Student: Which surface of the target does this minibinder cover? The target is a bacterial glutaredoxin domain-containing protein.

Target sequence: MDLYIKPECPWCIAVVAWLKKNGYRYREHDVIADQNRFDEMVEMTGQSFAPSMRLQVEGSVDKILSDFGVEELVDFIEEVGLEADDI

Starting binder sequence: MSLEEFFQIALRRMGEENAIEFVNIVLETGEFNYSDETAYYIIEQAEERAKRRAARRAARRRKLKLLQ

This is the structural model for those sequences.
Amino acid sequence: MDLYIKPECPWCIAVVAWLKKNGYRYREHDVIADQNRFDEMVEMTGQSFAPSMRLQVEGSVDKILSDFGVEELVDFIEEVGLEADDI
Amino acid sequence: MSLEEFFQIALRRMGEENAIEFVNIVLETGEFNYSDETAYYIIEQAEERAKRRAARRAARRRKLKLLQ
């Protein structure tokens, strides 16, 4: 899971806290500090709002979620059937 | 500004439902300690976000209706 965040965004902070609490692994990208990650977020989502994420699904195209909060994240995880890492 | 002032401004900008959701997110991230400048900026961002989410909900409802 690649997560694109803005550090001062309350919804980004809430999503990161939720992922850590529930044991999900992710790669965090600060789009304010890293222009390349910002451009990557815009390219993949067609917009510039954070948090956004890309999930690589084995044997499938990447799944994209943009401009989301914890509620949308939970629905997405259930829909895809993503399991937290046990370790 | 105080948390009460912050909430009252949010109520005026985005309505009760959106303001309650927004302030809950702010409080979940930590204690309220925004400067006045930051508080106004974050409220503005929250108001615009609420508009985007409402537009997405309306679009989703149209899709579901077409599938029925």

Tutor: It covers a hydrophobic patch formed by the target's helical residues P10, W11 and I13, along with loop residues F49 and D67 and the nearby E72. The binder's second helix lies on the patch, while its third runs past W11 and offers arginines to the acidic residues. All structures and binding effects here are computed, not measured, and may be mistaken.

Student: What does the first trial, I25F/E48R in the binder, do?

Tutor: It is far superior by the score and becomes the best design so far. In helix 2, F25 keeps isoleucine's contacts with target P10 and W11 and also reaches A14. In helix 3, E48 has no stable partner, whereas R48 hydrogen-bonds to target Q47, rests against F49 and forms a salt bridge with D67. The binder also shifts, bringing its Y41 to target K6, S48 and F49. This trial cannot divide the credit between the substitutions.

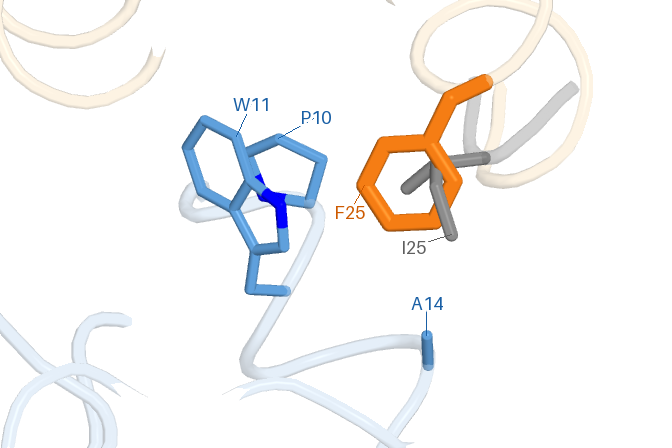
I25F is shown with target P10, W11 and A14, with the old side chain gray, the new one orange and target residues blue. Only one of the repeated predictions is pictured each time, with dashes for its possible hydrogen bonds; the text goes by what most predictions agree on, which may be fewer bonds.

Student: Building on that, how does F25L/A46F/R52K fare?

Tutor: It is expected to hurt greatly, so it is dropped. Beforehand, binder F25 and A46 both touch target W11, and R52 bonds to target D67. The variant cannot be placed reliably, so there are no new contacts to explain the result. Phenylalanine might crowd the space that alanine fills, but that is conjecture.

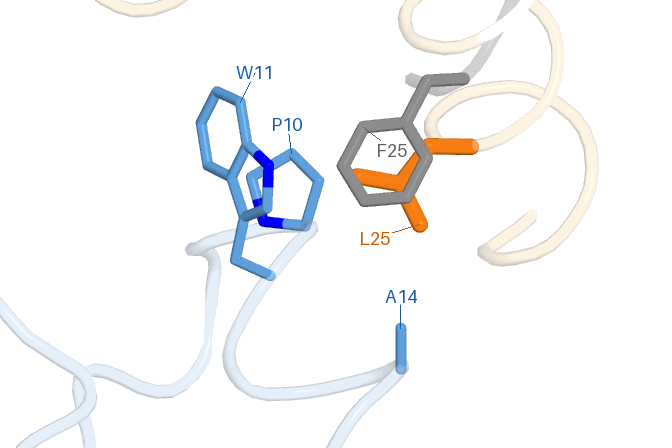
F25L is shown with target P10, W11 and A14.

Student: What about G30T, in the loop after helix 2?

Tutor: That is expected to help, and it is carried forward. Glycine makes no lasting contact, while threonine leans against target P10. Binder Y34 also gains a hydrogen bond to the backbone of target E8. The small added side chain probably covers more of the proline ring and may steady the loop.

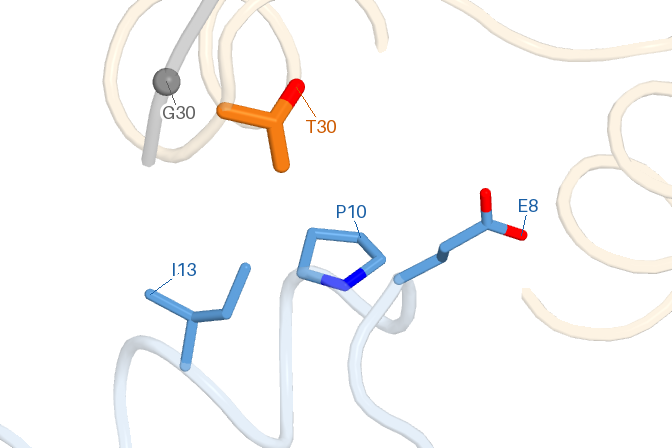
G30T is shown with target E8, P10 and I13.

Student: And Y34H/R48E/R52T?

Tutor: By the score, it is far inferior to the best design so far. H34 only grazes target E8, losing tyrosine's backbone hydrogen bond. E48 gives up arginine's contact with target F49, and T52 loses both the hydrogen bond and the salt bridge to target D67. Removing positive charge near an acidic residue plausibly matters, though any of these losses could contribute.

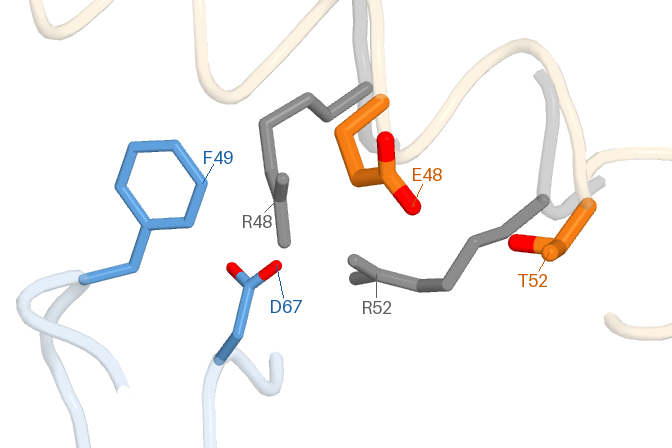
R48E and R52T are shown with target F49 and D67.

Student: What happens with Q45I/R52A, both in helix 3?

Tutor: The pair is expected to reduce affinity sharply. Binder Q45 lies against target W11 and F49 while hydrogen-bonding to D67 and the backbone of A50. Isoleucine has no polar side-chain group and keeps only the W11 contact. A52 no longer reaches target D67, and binder Y41 loses some contacts too. The missing polar bonds are a likely cause, with each substitution's share unknown.

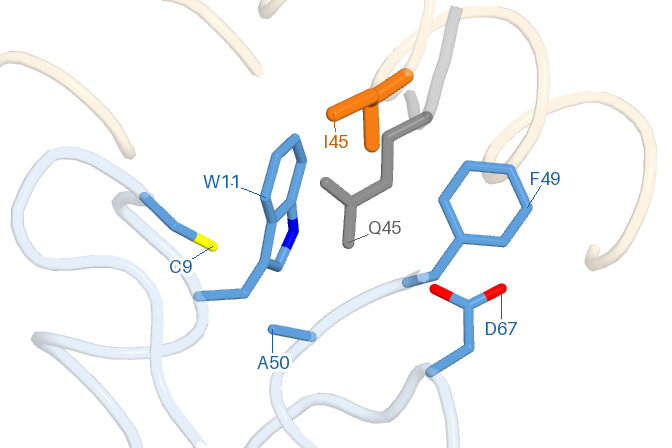
Q45I is shown with target C9, W11, F49, A50 and D67.

Student: How does R52P do on its own?

Tutor: It is inferior by the score, so R52 stays. Proline makes neither arginine's salt bridge with target D67 nor its hydrogen bond to that residue's backbone, and it tends to distort helices. Binder R49 settles against D67, but apparently does not make up the difference.

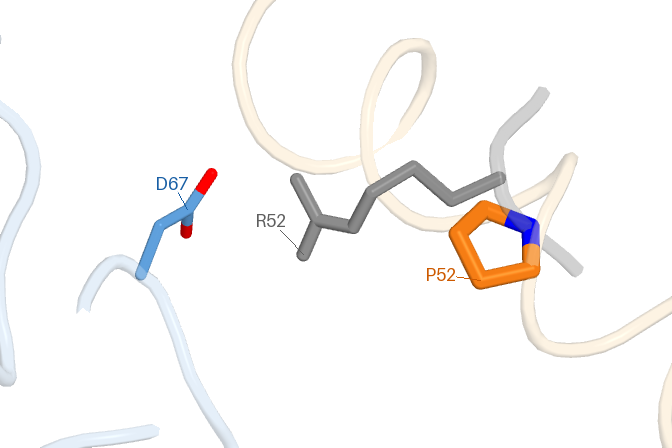
R52P is shown with target D67.

Student: What does V26W do in helix 2?

Tutor: It is expected to hurt badly. Valine sits against target P10, and with tryptophan there the prediction finds no dependable binding arrangement. I would infer that the space beside the proline suits a compact side chain and cannot hold an indole ring.

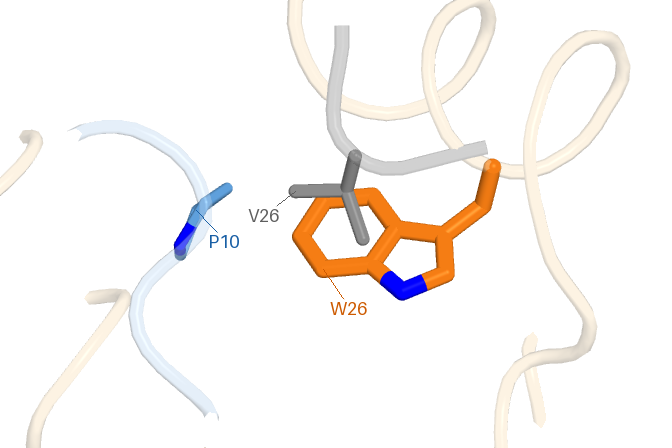
V26W is shown with target P10, with the variant laid onto the earlier design's pose.

Student: How does Y41E/R48H/R61L compare?

Tutor: It is expected to enhance affinity greatly and becomes the best design so far. Y41 touches target K6 and F49 and hydrogen-bonds to K6 and the S48 backbone; E41 trades all that for a salt bridge with K6. H48 keeps arginine's contact with target F49 and adds a hydrogen bond to D67. Position 61, farther along helix 3, has no regular partner before or after. Charge pairing and the new hydrogen bond are plausible reasons, but neither is tested alone.

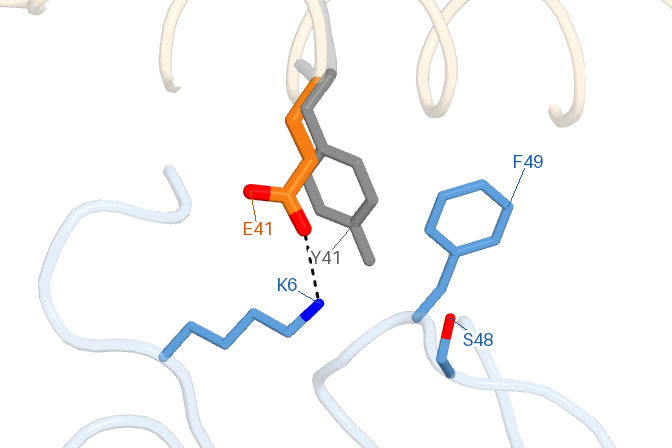
Y41E is shown with target K6, S48 and F49.

Student: From there, what comes of F25V/I42R?

Tutor: The result is much inferior by the score. V25 still meets target P10 and W11 but falls short of A14. In helix 3, I42 touches both P10 and W11, while R42 leaves W11 and hydrogen-bonds to the target's E8 backbone. Binder Y34 and T38 lose their own bonds to E8. Both substitutions seem to thin the nonpolar cover over the patch.

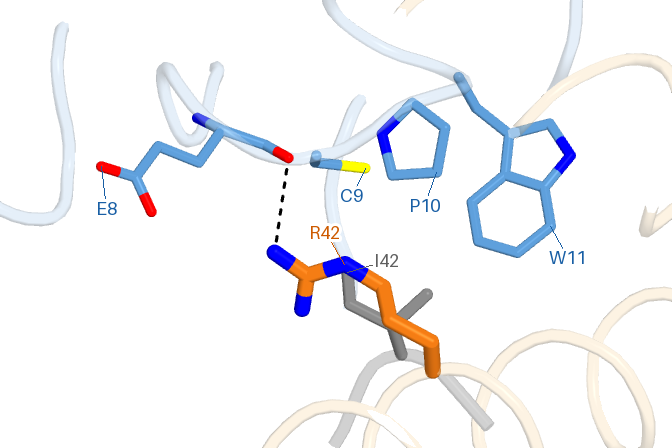
I42R is shown with target E8, C9, P10 and W11.

Student: And the loop substitution N33S?

Tutor: It is about level by the score, so N33 is retained. Asparagine and serine each merely brush target E8, which suggests that little depends on which of these small polar residues sits here.

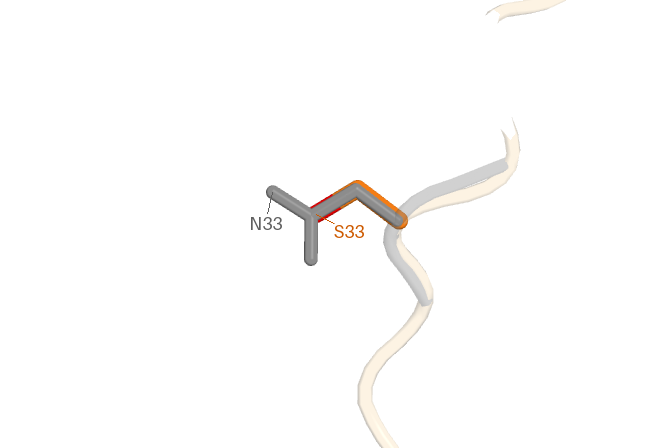
N33S is shown, with no target residue close enough to be drawn.

Student: What is the outcome of Q45R/A46E?

Tutor: It is expected to reduce affinity substantially. R45 keeps much of what glutamine does and forms a salt bridge with target D67, so its contacts alone do not explain the drop. E46, however, scarcely reaches target W11, where alanine fits closely, and binder V26 and T38 lose hold of target P10 and E8, respectively. A carboxylate beside the tryptophan or extra bulk at 45 may unsettle the fit.

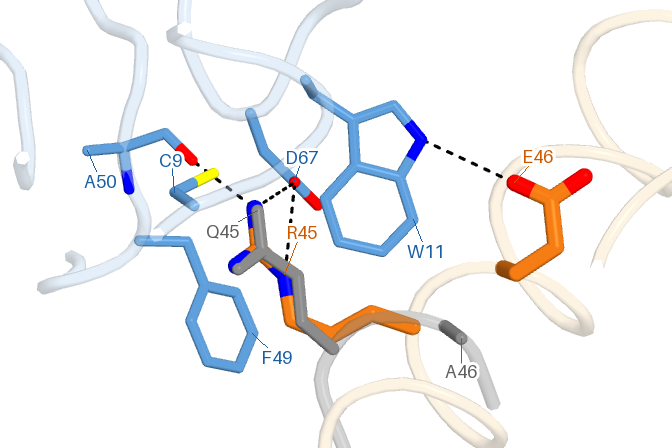
Q45R and A46E are shown with target C9, W11, F49, A50 and D67.

Student: What about T29L/Q45I/R49M?

Tutor: That trial is far inferior by the score. In the best design so far, T29 touches target P10, I13 and A14, and Q45 makes its hydrogen bonds. Binder R49 lies along target W11, bonds to the D67 backbone and pairs with the charges of D67 and E72. The replacements are all nonpolar and could not supply such bonds, but the variant has no trustworthy placement to show what matters most.

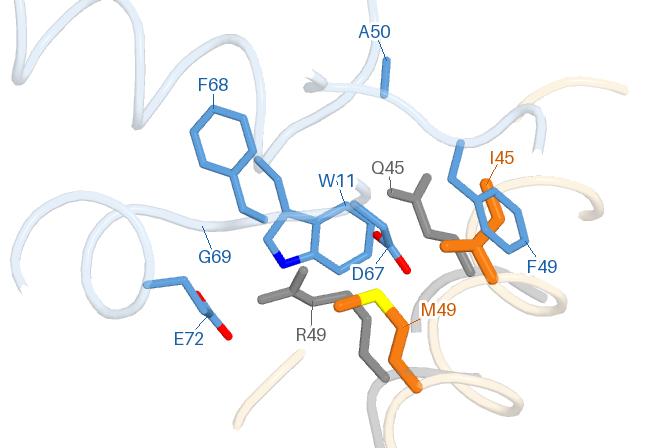
R49M and Q45I are shown with target W11, F49, A50, D67, F68, G69 and E72, with the variant laid onto the earlier design's pose.

Student: What if F25I restores the starting residue?

Tutor: Expect it to hurt a great deal. Phenylalanine spans target P10, W11 and A14, while isoleucine only skims P10 and W11. Binder T30 also loses contact with P10. Because this trial isolates position 25, it shows that phenylalanine itself matters to the prediction, probably through the reach and broad face of its ring.

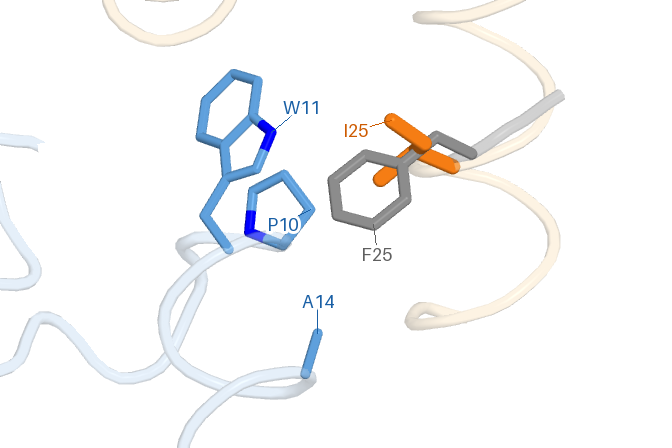
F25I is shown with target P10, W11 and A14.

Student: How does R49V fare in helix 3?

Tutor: It is expected to reduce affinity steeply. Valine still touches target W11, but arginine's backbone hydrogen bond to D67 and salt bridges with D67 and E72 disappear. Binder R52 and R56 pick up E72 without rescuing the design, so the position appears to need the long, charged side chain.

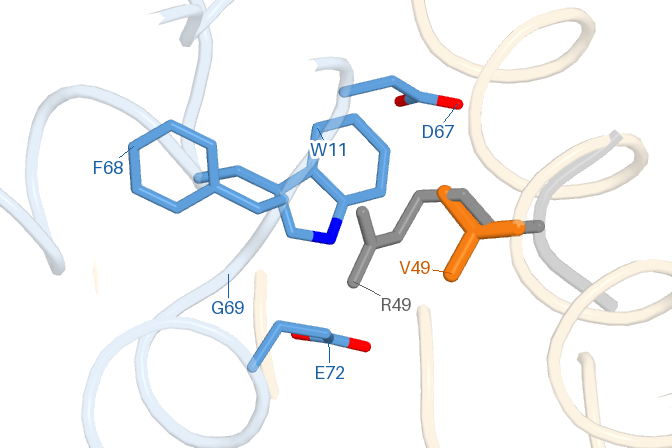
R49V is shown with target W11, D67, F68, G69 and E72.

Student: And E44T, in the same helix?

Tutor: It is expected to make little difference, and E44 stays. Glutamate rests on target F49, whereas threonine hardly meets it, so that particular contact seems to contribute little.

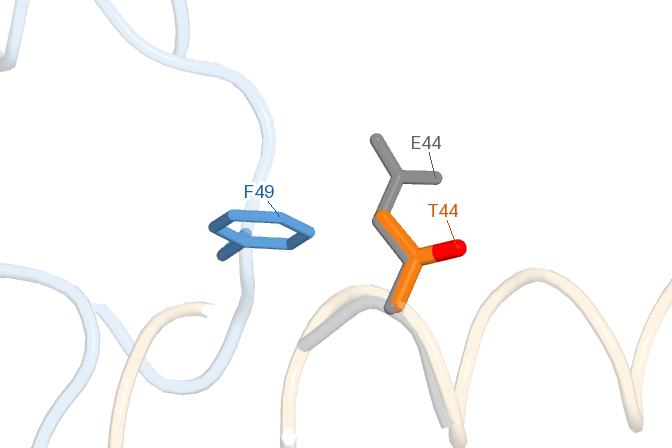
E44T is shown with target F49.

Student: What does Q45F do?

Tutor: By the score, it is greatly inferior. Phenylalanine preserves the contacts with target W11 and F49 but lacks glutamine's hydrogen bonds to D67 and the A50 backbone. Binder R49 also loses its salt bridge with D67, and binder V26 leaves target P10. Despite its aromatic neighbours, this site seems to call for a slim polar group.

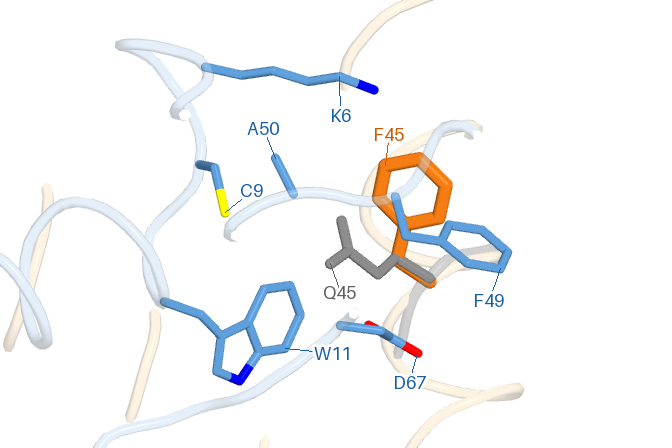
Q45F is shown with target K6, C9, W11, F49, A50 and D67.

Student: Which design ranks highest overall?

Tutor: The one carrying I25F/G30T/Y41E/E48H/R61L relative to the start. It is far superior to the starting design by the score, and its interface is predicted with confidence.

Final sequence: MSLEEFFQIALRRMGEENAIEFVNFVLETTEFNYSDETAYEIIEQAEHRAKRRAARRAARLRKLKLLQ

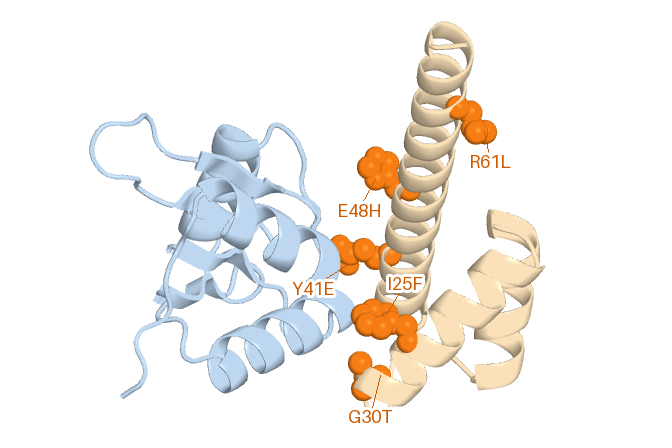
The whole final complex is shown with the target pale blue, the binder pale orange and the side chains that differ from the start as orange spheres.

Student: So what does this target want from a binder?

Tutor: The predictions favor close, well-sized cover over target P10, W11 and A14. Single substitutions support an aromatic F25, a compact V26 and threonine over glycine at 30. Binder I42 and A46 add nonpolar cover, though they are only varied in combinations.

Around target D67, the predictions favor the binder's hydrogen-bonding Q45 and its arginines at 49 and 52, with R49 also reaching target E72. Binder E41 opposite target K6 and H48 beside target F49 and D67 are favored as part of a group, while positions 33 and 44 tolerate the substitutions tried.

They argue against shrinking F25, putting a bulky ring at 26, making 45 or 49 nonpolar, or placing proline at 52. Less certainly, they also disfavor charges at 42 and 46, beside the target's tryptophan.